A tryptophan on one of the target's helices sits amid the site this nanobody approaches, with an arginine, several acidic residues and a loop phenylalanine completing the surface. The target is a DUF3806 domain-containing protein from Intrasporangium chromatireducens, possibly just one domain of it.

Target sequence: MAVFGPSGFDEPQNLAELLHRHERLASWLAADGRALRHDRAGVAEVDSLLDGWRDDREIGPMVGNEVGPYLGCVVVDAVPEAHWSVRPNGQPVVSVAGQELNVIEIVARRLDTGHPRLPDVLDGATERR

Starting nanobody: EVQLVESGGGLVQAGGFLRLSCELRGSKVSLYPMAWFRQAPGKEREFVAGMYFKTEYAEFVKGRFTISRDNAKSTVYLQMSSLKPEDTAIYFCARGRPDELSSDESEYTYWGRGTQVTVSS

Predicted starting complex, target first:
Amino acid sequence: MAVFGPSGFDEPQNLAELLHRHERLASWLAADGRALRHDRAGVAEVDSLLDGWRDDREIGPMVGNEVGPYLGCVVVDAVPEAHWSVRPNGQPVVSVAGQELNVIEIVARRLDTGHPRLPDVLDGATERR
Amino acid sequence: EVQLVESGGGLVQAGGFLRLSCELRGSKVSLYPMAWFRQAPGKEREFVAGMYFKTEYAEFVKGRFTISRDNAKSTVYLQMSSLKPEDTAIYFCARGRPDELSSDESEYTYWGRGTQVTVSS
């Protein structure tokens, strides 16, 4: 995972560029003949594959960092007032209606406990507006 | 069990064509970086071409070789054209860790047994 530095040289457009690069995730979906979609159906497809990726010893550790930014991008696309921000520790989060979604940690919890389901996260963010 | 099976090697005249195939069993080719390496007699094994979400080629390839894959068949190909006697080598297929595509052979954990390519003048 890229670590965002403390310097003022980290531009918002550079953050958005880094967070929108889902090339590895797209390659993983292609293994099952799927294409990465940036909508609720895409989030549901990714969610359906998470347990298999989690159980792979090489891919599992990477899933949160690949899927979290993707989920965040779908939320930002779907919710007009949602936007990316960066915590003081460098972690990217999505701000929705004054609340923060730590999408990397949300995916980590989904991998650990089976919940929340990622489409439910998107639905919640959409309803919250 | 992860297994790589190369095929398509053989004897060919200079200027000729060959297509090498590498079937990945026990896994799927687009989950991981896949690469072709080669080793000529008395030489170090060297990177030829690799593919993950990007493709990379060694400088000596110069557009003569093309790497591709068929996800449904779990197979990676190396299309070789304009072959030269210096392309004579054993060609190995390799699968790496899902980090990044690398030209460093130490980043690859599974290897095929290799297939011989011999280019005569």

All structures and changes in binding here are computed, not measured. Numbering runs sequentially along each chain, without an antibody scheme.

At the start, the binder's CDR1 lies against target Ser27, Trp28, Ala31 and Asp32. CDR2 meets target Glu23, Arg24 and Trp28, while CDR3 spans Arg24, Glu58, Ile59 and Met62.

## Trial 1: Position 98

Against the target, Pro98 to Arg makes for a far worse predicted binder. The proline packs on target Glu58, Ile59 and Met62, and its backbone hydrogen-bonds to Arg24. With arginine, no reliable pose emerges. A long, flexible cation is probably a poor substitute for a compact ring that stiffens CDR3.

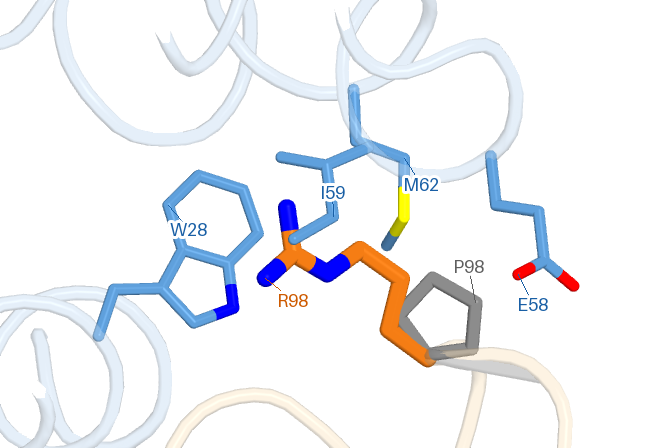
Pro98 to Arg, overlaid on the earlier pose near target Trp28, Glu58, Ile59 and Met62, with the old side chain gray, the new one orange and target residues blue. Dashes in these pictures mark polar contacts in a single prediction; the description keeps to bonds found in a majority of the models.

## Trial 2: Positions 53 and 100

With Phe53 to Trp and Glu100 to Ile, the nanobody is predicted to bind far more tightly, and this becomes the running best. Binder Trp53 keeps the packing on target Glu23 and Arg24 and adds a hydrogen bond to Asp10. Ile100 trades a salt bridge with target Arg24 for packing on Phe4, Phe9 and Glu11.

Binder Lys54, Glu56 and Leu101 also engage this N-terminal stretch, while Leu31 loses target Ile59 and Pro98 loses its hydrogen bond. The broader interface plausibly explains the gain, though neither mutation can be credited alone.

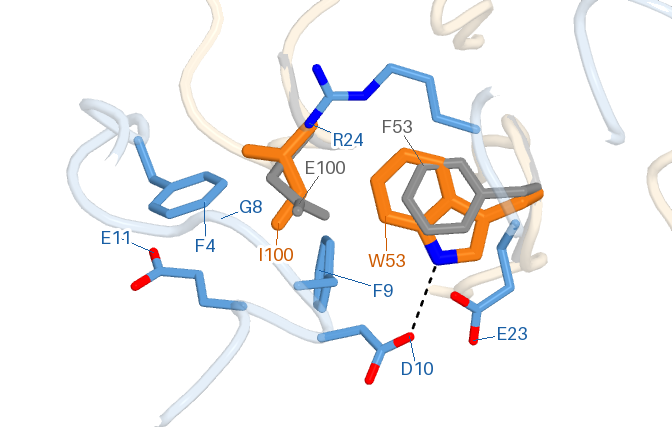
Phe53 to Trp and Glu100 to Ile, with the old binder overlaid on the new pose, near target Phe4, Phe9, Asp10, Glu11, Glu23 and Arg24.

## Trial 3: Positions 101 and 103

Leu101 to His and Ser103 to Ala bring predicted binding up versus the running best, and both carry forward. Before and after, both positions pack on target Phe9, and 101 makes a backbone-to-backbone hydrogen bond with it. Elsewhere, binder Pro98 regains its bond to Arg24 and Asp99 reaches Met62, but binder Trp53 loses Asp10 and Ile100 leaves Phe9 and Glu11. These offsetting shifts give no clear explanation.

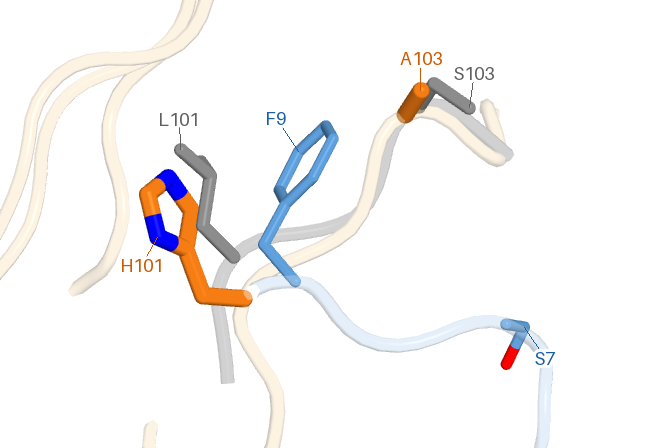
Leu101 to His and Ser103 to Ala, beside target Ser7 and Phe9.

## Trial 4: Position 31

Leu31 to Trp makes for a better binder in the model and gives the new running best. Leucine packs on target Trp28 and Ala31. Tryptophan packs on target Trp28, Trp53, Asp56 and Ile59, and hydrogen-bonds to Trp28 through both backbone and side chain. The indole seems to fill space that leucine cannot, while offering its NH to the target's backbone. Nearby, binder Asn71 picks up packing on Ala31 as Ser30 loses it.

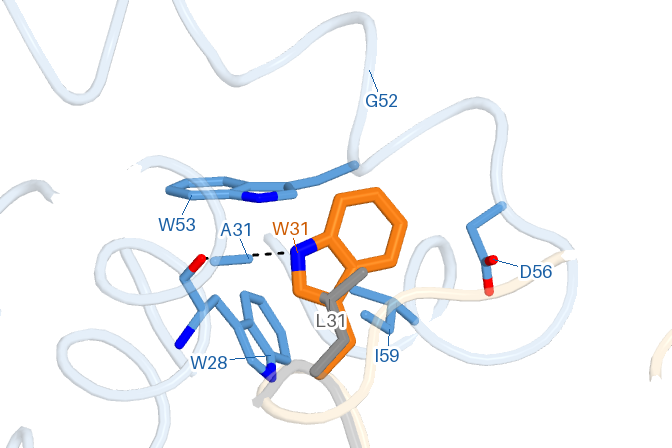
Leu31 to Trp, among target Trp28, Ala31, Trp53, Asp56 and Ile59.

## Trial 5: Positions 52 and 95

Given Tyr52 to Asp and Arg95 to Lys, the nanobody is expected to bind far more loosely than the running best. Tyr52 packs on target Arg24 and Ser27 and hydrogen-bonds to Trp28, while Arg95 forms a salt bridge with Glu58. The variant has no dependable pose. Aspartate removes the ring, and lysine keeps the charge without the forked guanidinium, so either could be responsible.

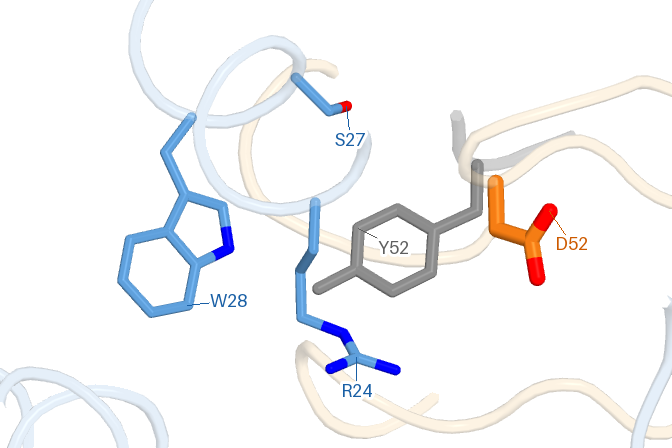
Tyr52 to Asp, overlaid on the earlier pose near target Arg24, Ser27 and Trp28.

## Trial 6: Position 100

Ile100 to Thr sends predicted binding far below the running best. Isoleucine by now rests on target Ser7 and Gly8, whereas threonine only grazes Phe9. Binder Phe47 and Glu56 also lose Phe9, and Trp31 loses its bond to the backbone of Trp28. The smaller, more polar side chain apparently fails to hold the target's loop in place.

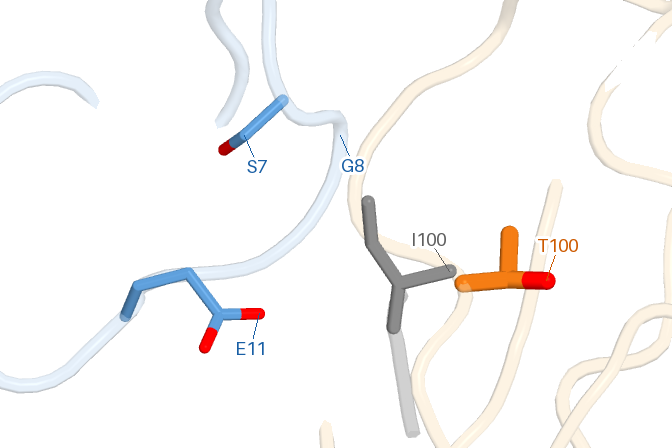
Ile100 to Thr, beside target Ser7, Gly8 and Glu11.

## Trial 7: Positions 98 and 109

Pro98 to Tyr with Thr109 to Trp makes for a far worse predicted binder. Proline's contacts with target Arg24, Glu58, Ile59 and Met62 give way to an uncertain pose. Thr109 only brushes Glu58, so suspicion falls on losing the proline, as in trial 1, although the added tryptophan may contribute.

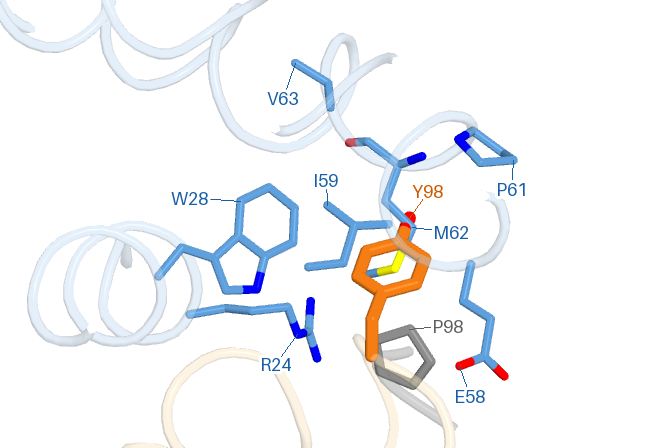
Pro98 to Tyr, overlaid on the earlier pose near target Arg24, Trp28, Glu58, Ile59 and Met62.

## Trial 8: Positions 53 and 99

With Trp53 to Phe and Asp99 to Leu, the nanobody is modelled to bind far more loosely. In the running best, binder Trp53 packs on target Glu23 and Arg24, and Asp99 on Met62. The variant cannot be placed reliably. Phenylalanine made that same packing in the starting design, which hints at trouble from Leu99, but the two are not separated.

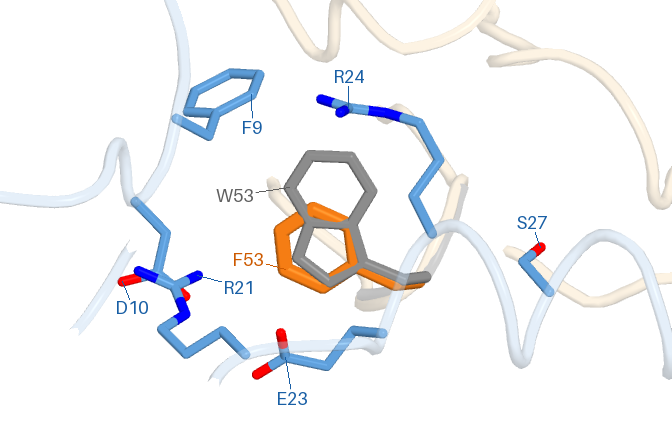
Trp53 to Phe, overlaid on the earlier pose near target Phe9, Asp10, Glu23 and Arg24.

## Trial 9: Position 95

Arg95 to His takes expected binding far down from the running best, leaving no trustworthy pose. Histidine is shorter and mostly neutral, so it probably cannot sustain arginine's salt bridge with target Glu58.

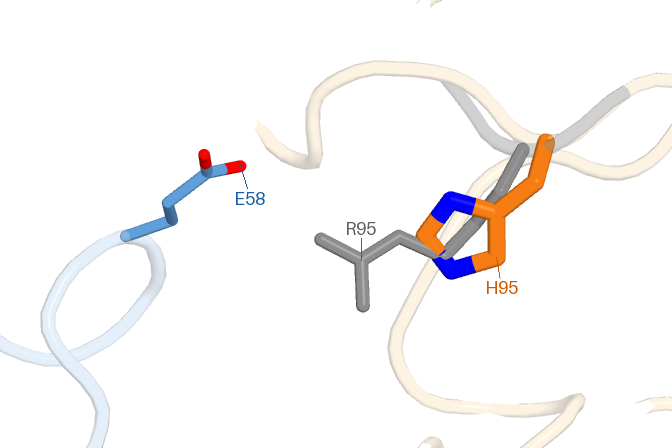
Arg95 to His, with target Glu58.

## Trial 10: Position 30

Ser30 to Leu makes for a far worse binder in the prediction. Serine hydrogen-bonds to the backbones of target Ser27 and Ala31, and its own backbone bonds to Ser27. Leucine yields no settled pose, presumably because it lacks the hydroxyl and is too bulky so close to the helix.

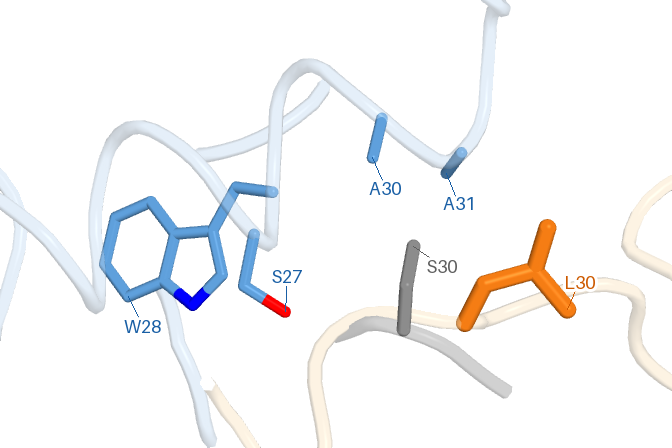
Ser30 to Leu, overlaid on the earlier pose near target Ser27, Trp28, Ala30 and Ala31.

## Trial 11: Positions 28 and 100

Carrying Lys28 to Tyr and Ile100 to Val, the nanobody is predicted to bind far more loosely, with no reliable pose. Binder Lys28 packs on target Ala31 and forms a salt bridge with Asp32, which tyrosine cannot make. Valine shortens the side chain resting on target Ser7 and Gly8. Either loss could matter.

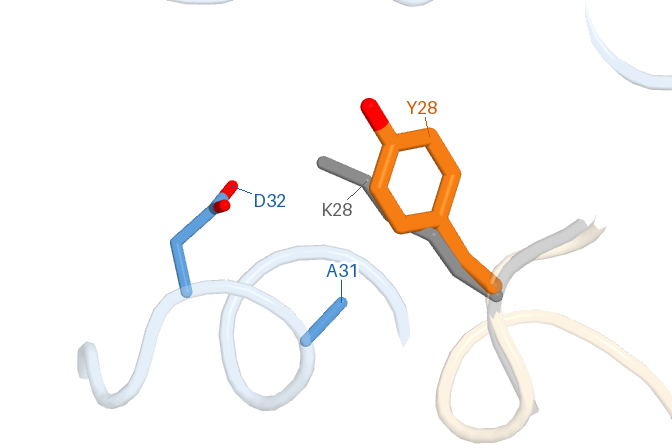
Lys28 to Tyr, overlaid on the earlier pose near target Ala31 and Asp32.

## Trial 12: Position 103

Ala103 to Ile brings computed binding down versus the running best, though less drastically. Alanine packs on target Phe9, while isoleucine contacts Val3 and Phe4 instead. The larger side chain may not fit against Phe9, and its new hydrophobic contacts do not appear to compensate.

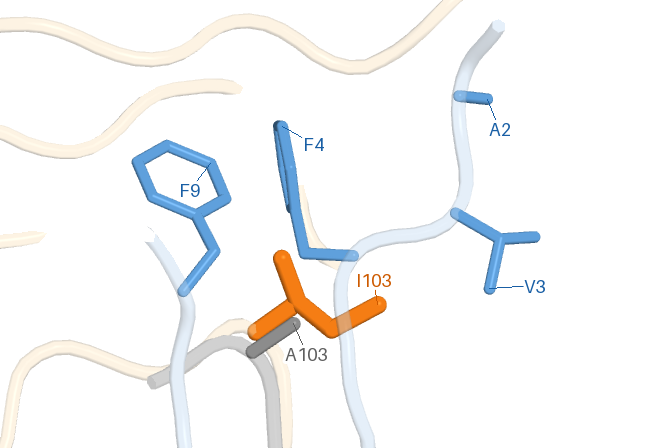
Ala103 to Ile, near target Ala2, Val3, Phe4 and Phe9.

## Trial 13: Position 52

Tyr52 to Leu makes for a far worse predicted binder. Leucine barely reaches target Ser27, giving up tyrosine's packing on Arg24 and hydrogen bond to Trp28, and binder Ile100 slips off Gly8. Hydrophobicity alone seems insufficient here, with the ring, the hydroxyl or both being needed.

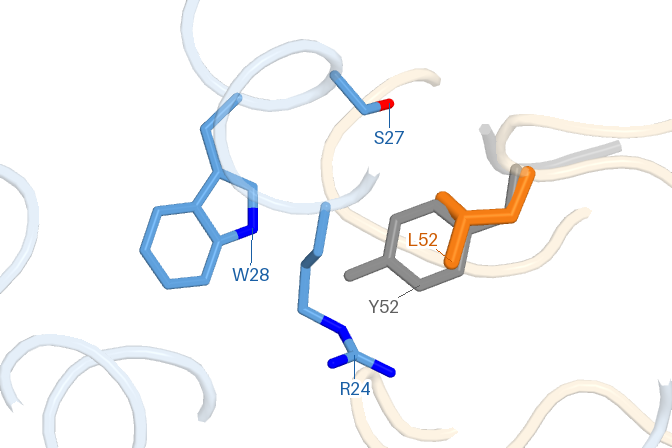
Tyr52 to Leu, beside target Arg24, Ser27 and Trp28.

## Trial 14: Positions 54 and 101

With Lys54 to Glu and His101 to Leu, the nanobody is expected to bind far more loosely. Lys54 forms a salt bridge with target Asp10 and His101 holds Phe9, but neither replacement keeps a stable contact. Binder Asp99 also loses Met62, and Ile100 loses Gly8. Leu101 engaged Phe9 in trial 2, so repulsion between Glu54 and Asp10 is the likelier cause, though it is not tested alone.

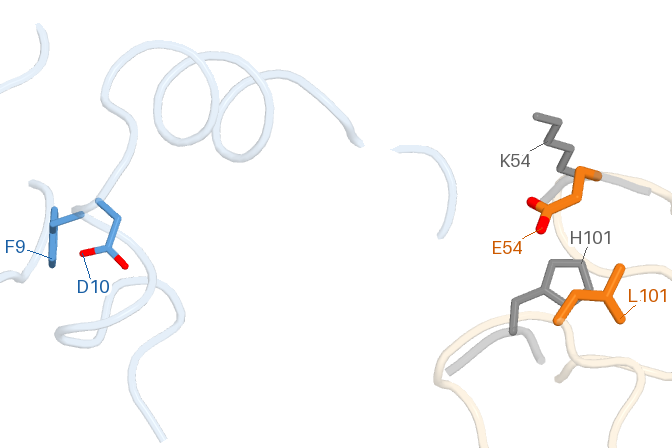
His101 to Leu and Lys54 to Glu, beside target Phe9 and Asp10.

## Trial 15: Positions 30 and 99

Ser30 to Thr and Asp99 to Trp put predicted binding far below the running best, without a credible pose. Threonine keeps a hydroxyl, but its methyl may crowd serine's bonds to target Ser27 and Ala31. Tryptophan adds considerable bulk where aspartate meets target Met62. Either could be at fault.

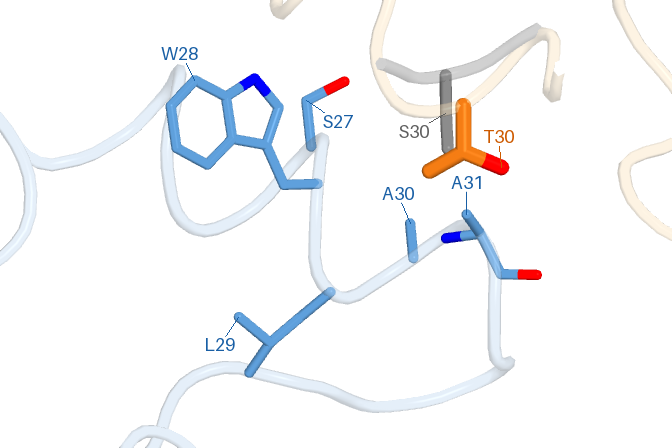
Ser30 to Thr, overlaid on the earlier pose near target Ser27, Trp28, Ala30 and Ala31.

## What the target wants

The best design overall comes from trial 4 and carries Leu31 to Trp, Phe53 to Trp, Glu100 to Ile, Leu101 to His and Ser103 to Ala. It is predicted to bind far better than the start, with a confidently modelled interface.

Final nanobody: EVQLVESGGGLVQAGGFLRLSCELRGSKVSWYPMAWFRQAPGKEREFVAGMYWKTEYAEFVKGRFTISRDNAKSTVYLQMSSLKPEDTAIYFCARGRPDIHSADESEYTYWGRGTQVTVSS

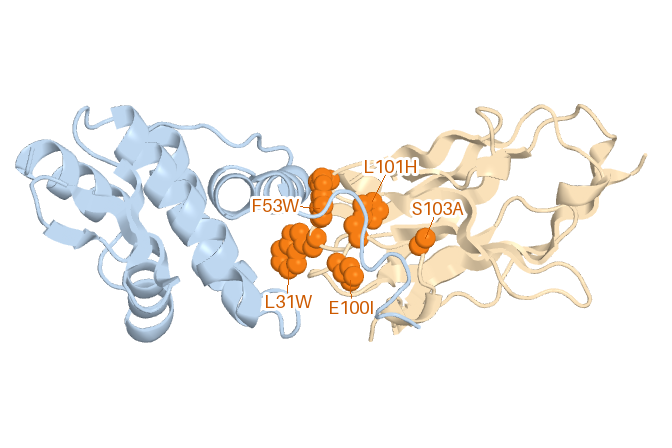
The final complex, with the target pale blue, the binder pale orange and side chains that differ from the start as orange spheres.

The predictions favor aromatic residues around target Trp28 and Arg24: tryptophan at binder position 31, tyrosine at 52 and, less certainly, tryptophan at 53. They also favor a small serine at 30 against the helix and proline at 98 against target Ile59 and Met62.

Along the target's N-terminal loop, they favor isoleucine at binder position 100 and a small residue at 103, with His101 pairing its backbone with Phe9. The target's acidic residues are best met by cations: binder Arg95 for Glu58 and, on evidence from paired mutations only, Lys28 for Asp32 and Lys54 for Asp10.

The changes to avoid, by these predictions, are replacing binder Pro98, Tyr52 or Arg95, enlarging 30 or 103, and shrinking Ile100. Large hydrophobic residues at 99 and an acid facing target Asp10 are also suspect, though neither was tried alone.